# Designing a nanobody against a C1q domain-containing protein

The target is a C1q domain-containing protein from Eupercaria.

Target sequence, possibly a single domain: CLTDQASCGCCLMQQQMHRMKKFFNTSLSQLEEELTKTRNVLNNVRSRSAFSVALTSENSFKCFGPFRDDKLITYTHVFINLGNGYDARTGIFTAPRSGVYSLALTVYSDAGSPGNTLAACAGLQVNSRVVAGPSEKNMQDQEDSATIVLAYHLKAGDQVTVNLPIGCFLCDDNSHYNTFSGFLLY

Starting nanobody, numbered sequentially along the chain: QWQLVESGGGLVQAGGSLRLSCTASGFTFSAALLGWYRQTAGNEREWVAFINNDGNTAYADSVKGRFTISRDNAKNTVYLQMNSLKPEDTAVYYCATITREGGKFRMYWGQGTPVTVSS

A model of the two together, with the target as the first chain:
Amino acid sequence: CLTDQASCGCCLMQQQMHRMKKFFNTSLSQLEEELTKTRNVLNNVRSRSAFSVALTSENSFKCFGPFRDDKLITYTHVFINLGNGYDARTGIFTAPRSGVYSLALTVYSDAGSPGNTLAACAGLQVNSRVVAGPSEKNMQDQEDSATIVLAYHLKAGDQVTVNLPIGCFLCDDNSHYNTFSGFLLY
Amino acid sequence: QWQLVESGGGLVQAGGSLRLSCTASGFTFSAALLGWYRQTAGNEREWVAFINNDGNTAYADSVKGRFTISRDNAKNTVYLQMNSLKPEDTAVYYCATITREGGKFRMYWGQGTPVTVSS
């Protein structure tokens, strides 16, 4: 095209093609940059961890426990399980990444009269080590609930469970009085 | 409206046996946790045995191997078979249940049946 001296239209066309090529390359680079940003945002969302579970989905009132040995509580009703760290079959939450987690455990019982021993009790464990438990040491309340909320540092792969001691029980239905939840704060 | 009636208590010699019964009226046991508590004079009630809807049982350490809890849902009755009784088993025995009423779960007790174990 540069050799056509009788017509400079070919040279101008080459310049316009070069400008279009530069424009497309710039536009492609911008799209690639935005795609990378979108992928990073998506990966951050997928790495988030949150679970919220309740003891049972059943309409009928039933009790988990009492058992002859300590037993891990299996919360079978799942409200959320972002990051799939909670396994409803085992009752184990496995932290998918390291960080500071907010963990909450609520047990509920109505003893009906002051002074009676409450048998609804549980212990929050990390890697089978007790870190906290809802403790109803005051047996004077007619309606007892115990809630623990704590921030706790977990390493990726740490297992958080709720232990039901010997002789304890949790009773519920689809009212979801007994809950276990947590999320990555960071 | 809801009533629990215990029976089968009494005086027995050490090493003897008693069978306690608790019958409910106004509700069915099939949906409730059932249990037995006991209370000695001047002390808080202590749990003795529980049985849940699935037939799982638990016993206090002081009675393991000697006491057996069972339920008969057709008769709406829970039983406590007490064998090899000791003087320290002397107490008033209460039938207890946890059920749901009015959007809340409630724990109910019977009036109690006294058990005395003589040495």

All structures and binding outcomes here are computed predictions, unconfirmed by measurement.

## Design 1

How does T57V/R100Y rate as a modification to the starting nanobody?

Prediction: Harmful to binding, most likely. The binder loses a hydroxyl in CDR2 and trades a positive charge for an aromatic ring in CDR3. Neither version can be placed reliably on the target, so contacts cannot explain the result. The starting nanobody remains the parent sequence, on which the next design is built.

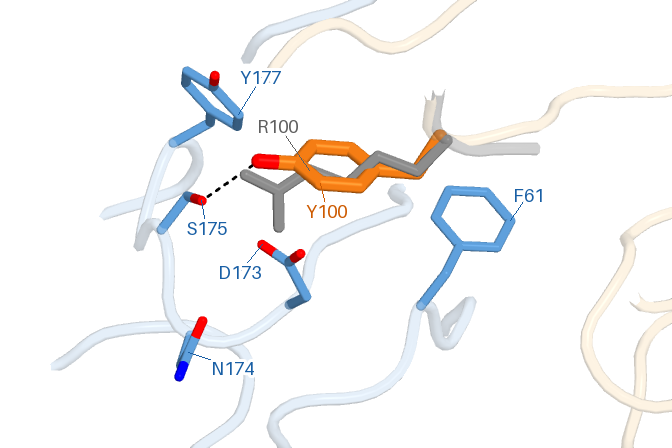
R100Y near target F61, D173, S175 and Y177, with the old side chain gray, the new one orange and target residues blue. Here and below, any dashes link polar atoms that lie close in one sampled model; the discussion ignores those that don't recur across predictions.

## Design 2

Would F50Q/N52Q count as affinity maturation?

Prediction: No, it erodes modelled affinity. In the binder's CDR2, an aromatic ring gives way to a polar amide, and a nearby amide grows longer. With no dependable binding geometry before or after, the cause stays open. Both changes are dropped.

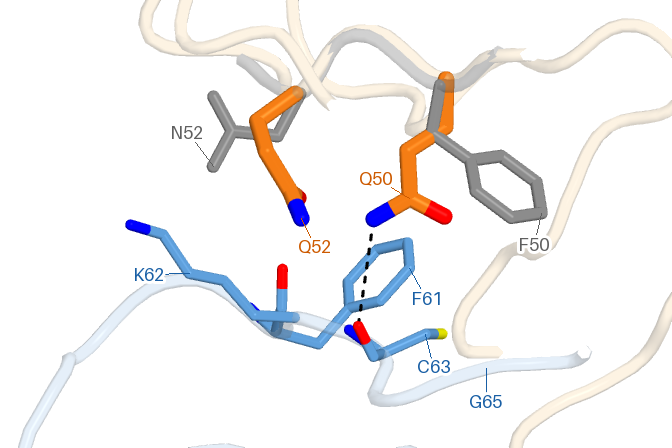
F50Q/N52Q near target F61, K62, C63 and G65, with the old binder laid onto the new pose.

## Design 3

Is F50H/N52Q expected to increase affinity for the target?

Prediction: No, a decrease is expected. Histidine keeps a ring at binder position 50, although a smaller and more polar one. The complex is again too uncertain to interpret, and the parent sequence stands.

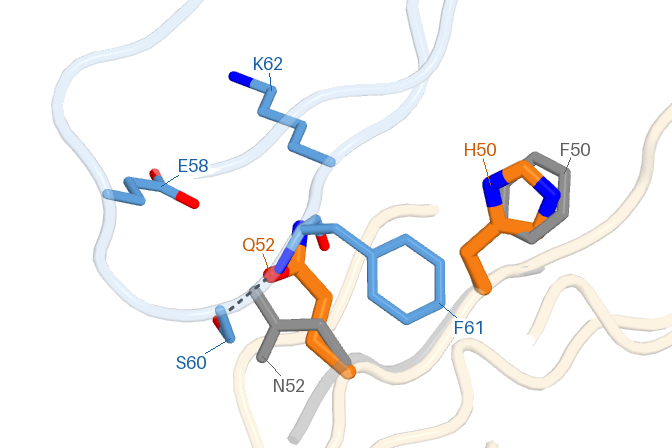
F50H/N52Q near target E58, S60, F61 and K62, with the old binder laid onto the new pose.

## Design 4

Does the R100K/F105I variant bind more tightly or more loosely than the parent sequence?

Prediction: More tightly, and a credible modelled complex emerges. In CDR3, binder K100 lies against target F61 and D173, forming a salt bridge with D173 and a hydrogen bond to S175. Binder I105 nestles among target F61, Y108 and Y177.

A branched aliphatic side chain may fit these aromatic rings better than phenylalanine does, while lysine may place its charge better than arginine. Neither change is tested alone, and both enter the parent sequence.

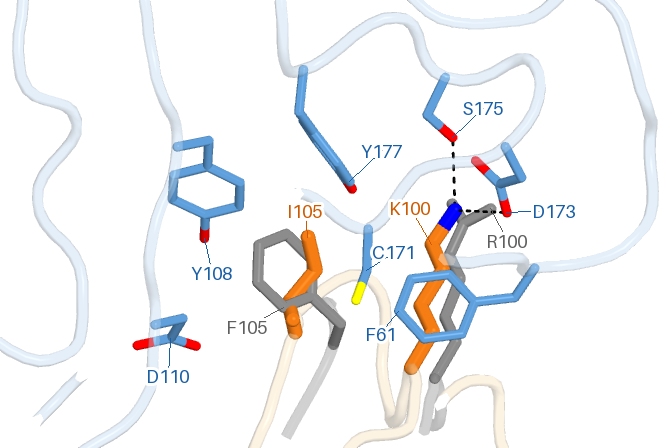
R100K/F105I with target F61, Y108, D173, S175 and Y177.

## Design 5

True or false: with N52L/K104Y, the binder no longer binds as well as the parent sequence.

Prediction: True, it is expected to bind far less well. In the parent, binder N52 in CDR2 hydrogen-bonds to the backbone of target G65, and binder K104 in CDR3 forms a salt bridge with target E143. Leucine's side chain cannot hydrogen-bond and tyrosine has no positive charge, which may be why the variant finds no reliable placement. It is discarded.

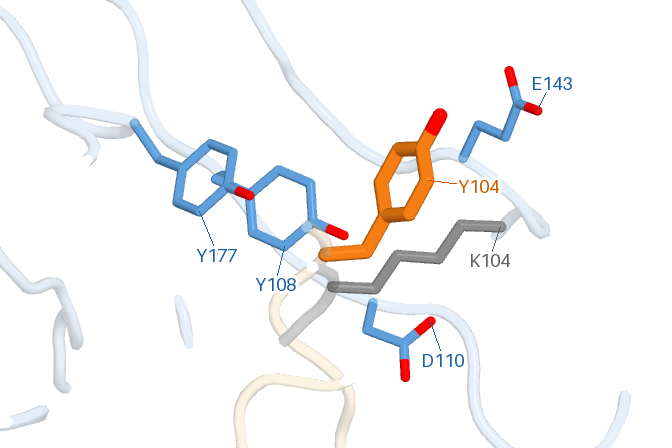
K104Y with target Y108, D110, E143 and Y177.

## Design 6

How would you rate the effect of N53S/I105M on binding?

Prediction: Neutral, most likely. Binder N53 in CDR2 rests on target K62 and hydrogen-bonds to the C63 backbone, whereas serine only grazes K62. Binder A32 also loses contact with target F61, K62 and C63. Methionine at binder position 105 keeps isoleucine's aromatic partners and adds target C171, so gains and losses may offset each other. The parent sequence is unchanged.

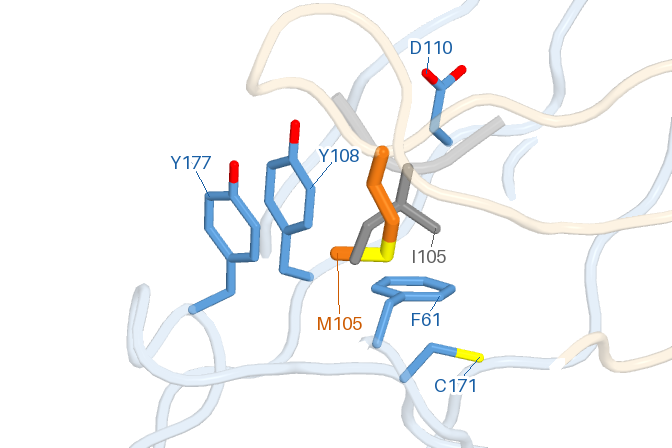
I105M with target F61, Y108, C171 and Y177.

## Design 7

Does F50W/N52Q mature the binder's affinity?

Prediction: No, computed affinity falls. Binder W50 meets target P66 and F169 as phenylalanine does, and binder Q52 preserves the hydrogen bond to the target's G65 backbone. These contacts do not explain the decline. Elsewhere, binder A32 parts from target F61, K62 and C63, but that also happens in design 6 without a net cost. Neither change is kept.

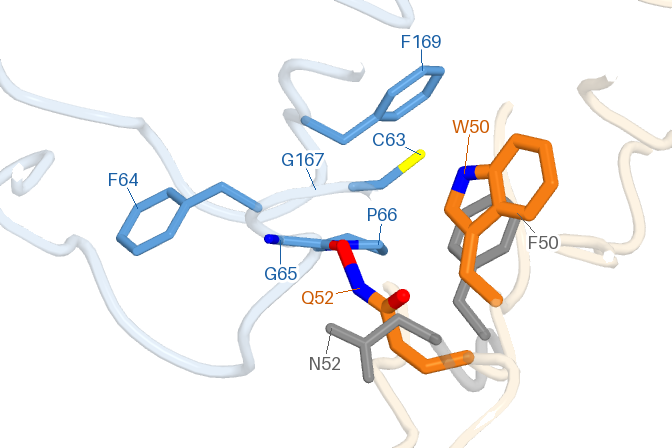
F50W/N52Q with target G65, P66, G167 and F169.

## Design 8

Should T57D/I98W be expected to raise affinity?

Prediction: Yes, a large increase is expected. Binder T57 in CDR2 only skims target P66 and R68, while aspartate forms a salt bridge with R68. In CDR3, binder I98 contacts target F61 and F169, while tryptophan lies against A119 and F169. Binder F50 also gains contact with target G167, and binder N52 with target P66, although binder A32 leaves target F61, K62 and C63.

The new charge pair and the broad aromatic surface could both contribute. The two changes join the parent sequence.

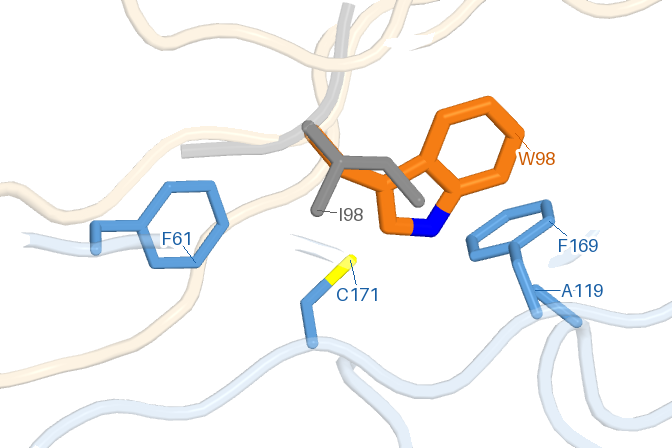
I98W with target F61, A119, F169 and C171.

## Design 9

Does D57S/R106E tighten or loosen the binder's hold on the target?

Prediction: It greatly loosens the modelled hold, leaving no trustworthy binding geometry. Serine cannot replace the salt bridge from binder D57 to target R68. Binder R106 in CDR3 makes only marginal contact with target D110, but glutamate would put a like charge near that acid. Poorer charge matching at either site is a plausible cause. The parent sequence stays.

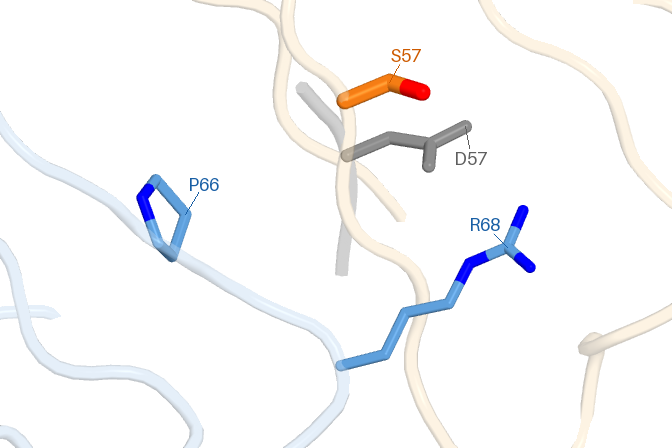
D57S with target P66 and R68.

## Design 10

True or false: N52F/N56E weakens binding relative to the parent sequence.

Prediction: True, and the computed loss is large. In CDR2, binder N52 fits against target G65 and P66 and hydrogen-bonds to the G65 backbone, while binder N56 brushes target P66 and F67. The variant cannot be positioned with confidence. Phenylalanine would remove the hydrogen bond and may crowd the target loop, though the added negative charge could also matter. Both changes are set aside.

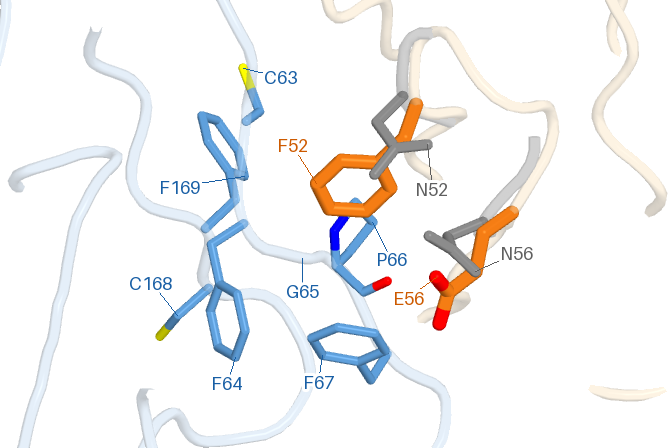
N52F/N56E near target C63, G65, P66 and F67, with the variant laid onto the parent's pose.

## Design 11

How does A31T/M107S rate for binding?

Prediction: Beneficial, most likely. Binder position 31 in CDR1 scarcely reaches target F61 with either side chain. In CDR3, binder S107 retains methionine's packing and backbone hydrogen bond with target D110, and adds a hydrogen bond to the G112 backbone. Binder W98 also gains one to the target's D110 backbone.

These bonds suggest that a small hydroxyl side chain suits position 107, although a contribution from A31T cannot be excluded. Both changes are carried forward.

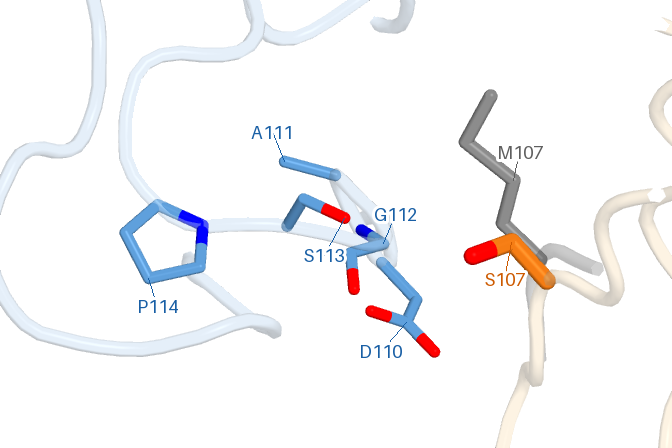
M107S with target D110, A111, G112 and S113.

## Design 12

Would W98T/I105M be considered affinity-maturing?

Prediction: No, it lowers predicted affinity. Binder T98 touches target C171 but lacks tryptophan's contact with F169 and its hydrogen bond to the D110 backbone. Target G112 also loses its hydrogen bond from binder S107 and its contact with binder W109. Binder M105 keeps all of isoleucine's partners and appears tolerated in design 6, so losing tryptophan is the likelier cause. The parent sequence is retained.

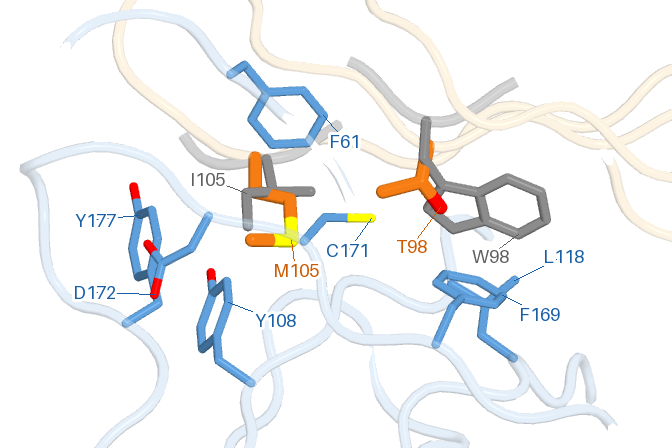
W98T/I105M with target F61, Y108, F169, C171 and Y177.

## Design 13

Is higher affinity expected from T31I/A58Y?

Prediction: No, a steep decrease is expected. Binder I31, like threonine, hardly meets target F61. In CDR2, binder Y58 keeps alanine's contact with target P66 and adds both a hydrogen bond to its backbone and packing against F67.

Elsewhere, however, binder L33 loses target C171, binder F50 loses target G167, and binder N52 loses its hydrogen bond to target G65. Binder K64 also comes close to the like-charged target R68. The bulky tyrosine may gain local contacts by displacing the wider interface. Neither change is adopted.

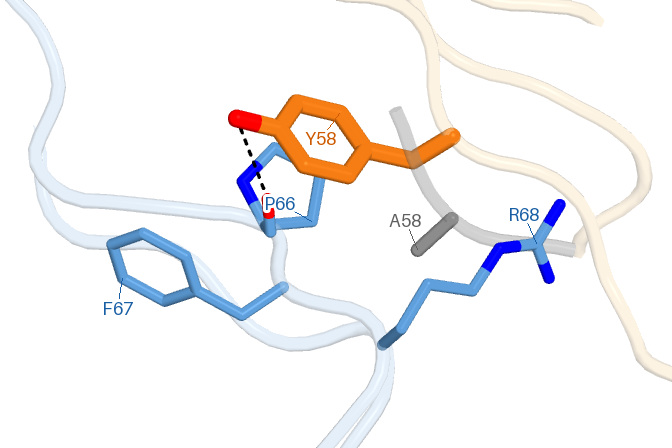
A58Y with target P66, F67 and R68.

## Design 14

Compared with the parent sequence, is F50M/S107G a tighter or a looser binder?

Prediction: Looser, as modelled. Binder M50 still reaches target P66, G167 and F169, though perhaps less snugly than a flat ring does. Binder G107 keeps the backbone hydrogen bond to target D110 but loses serine's packing there and its bond to the G112 backbone. Either change could be responsible, and both are dropped.

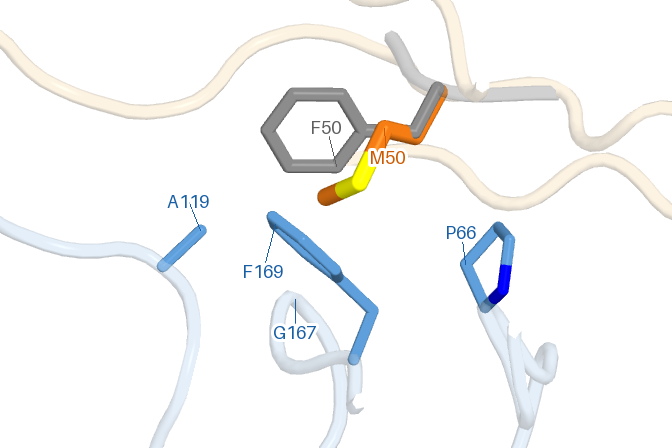
F50M with target P66, A119, G167 and F169.

## Design 15

True or false: L33K/G103V leaves the binder with less affinity than the parent sequence.

Prediction: True, predicted affinity is much lower, and no convincing complex forms. Binder L33 in CDR1 sits against target C63, F169 and C171, a nonpolar patch where burying lysine's charge would probably be costly. Binder G103 in CDR3 hydrogen-bonds through its backbone to target Y177, and valine may restrict the loop shape that permits this. The parent sequence stands.

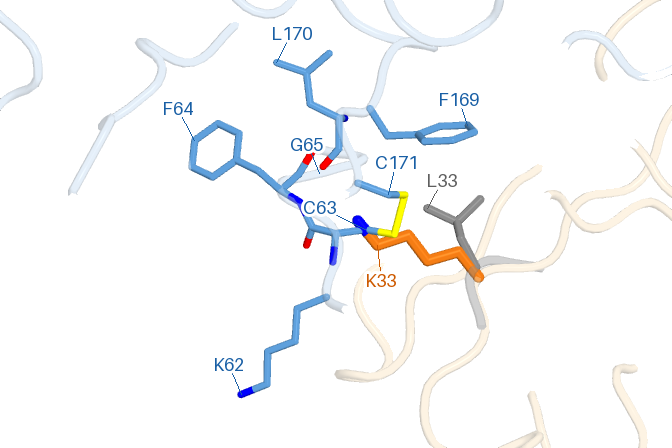
L33K near target C63, F169 and C171, with the variant laid onto the parent's pose.

## Design 16

What rating does T31L/I105E earn as a modification to binding?

Prediction: Very harmful, most likely. Binder T31 lies at the fringe of target F61, whereas binder I105 is tucked against target F61, Y108, C171 and Y177. The variant's placement is uncertain, but putting a carboxylate into that largely hydrophobic cluster is a reasonable explanation. A cost from the larger residue at position 31 is also possible. Neither change is kept.

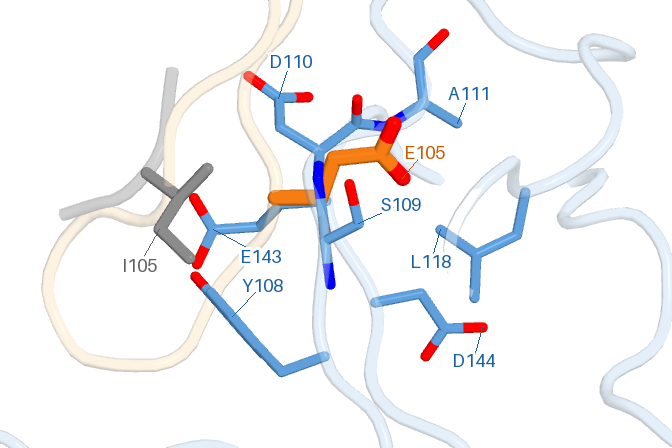
I105E near target Y108, D110, E143 and D144, with the variant laid onto the parent's pose.

## Design 17

Does F50V/D57G qualify as affinity maturation?

Prediction: No, it sharply erodes computed affinity. Binder V50 keeps target P66 and F169 but no longer reaches G167. Binder G57 has only a glancing contact with target R68 in place of the salt bridge. Packing also disappears between binder N52 and target G65, and between binder W109 and target G112. As in design 9, a large loss accompanies removal of the aspartate, suggesting that its charge matters. The variant is discarded.

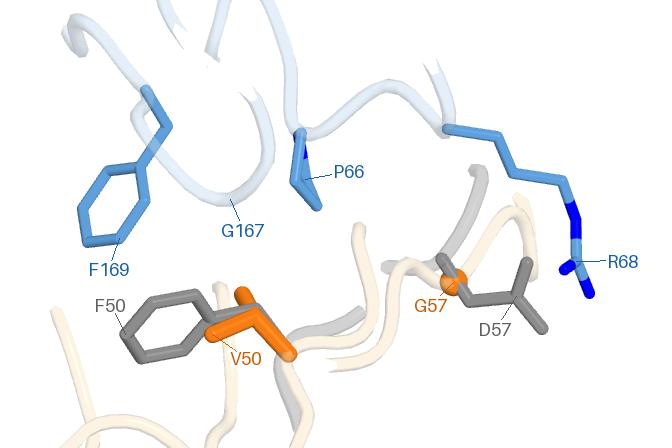
F50V/D57G with target P66, R68, G167 and F169.

## Design 18

Is K100Y/I105N expected to strengthen binding?

Prediction: No, a large decrease is expected, with no dependable arrangement on the target. Tyrosine cannot reproduce binder K100's salt bridge with target D173 and may also forfeit its hydrogen bond to S175. Asparagine puts a polar amide where binder I105 meets target F61, Y108, C171 and Y177. Both CDR3 anchors probably suffer, and the parent sequence is retained.

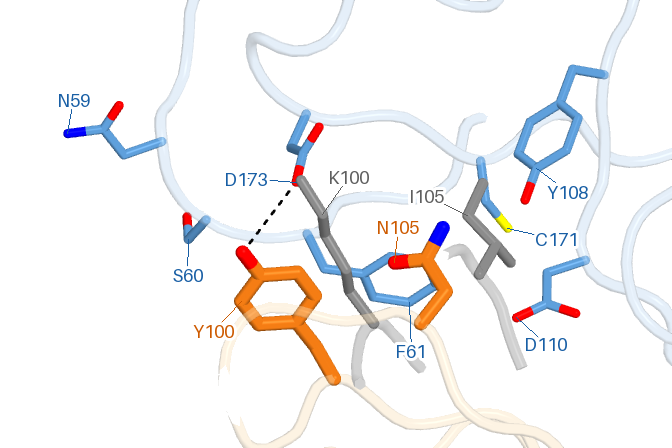
K100Y/I105N with target F61, Y108, C171 and D173.

## The resulting binder and what the target favors

The best sequence is design 11, which carries A31T/T57D/I98W/R100K/F105I/M107S. It is predicted to bind far better than the starting nanobody, with moderate confidence in its modelled interface.

Final sequence: QWQLVESGGGLVQAGGSLRLSCTASGFTFSTALLGWYRQTAGNEREWVAFINNDGNDAYADSVKGRFTISRDNAKNTVYLQMNSLKPEDTAVYYCATWTKEGGKIRSYWGQGTPVTVSS

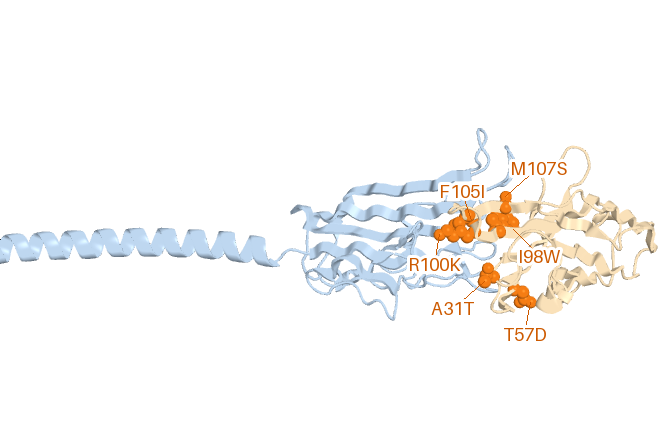
The whole final complex, with the target pale blue, the binder pale orange and side chains that differ from the start as orange spheres.

Because the changes come in pairs, preferences at single positions are inferences. The predictions favor hydrophobic side chains over the target's aromatic patches. Binder position 105 suits isoleucine, with methionine apparently tolerated, against target F61, Y108, C171 and Y177. Binder L33, F50 and W98 gather around target F169, and the tryptophan also hydrogen-bonds to the target's D110 backbone.

They also favor complementary charges: binder D57 opposite target R68, and binder K100 opposite target D173. In the final model, binder R106 pairs with target E143 as well. Where the target offers backbone, small residues fare best: binder N52 bonds to target C63 and G65, and binder S107 to target D110 and G112.

The predictions disfavor charged or polar replacements at binder positions 33 and 105, loss of the charges at 57 and 100, replacement of the aromatic residues at 50 and 98, and added bulk at 52, 58 and possibly 31 and 103.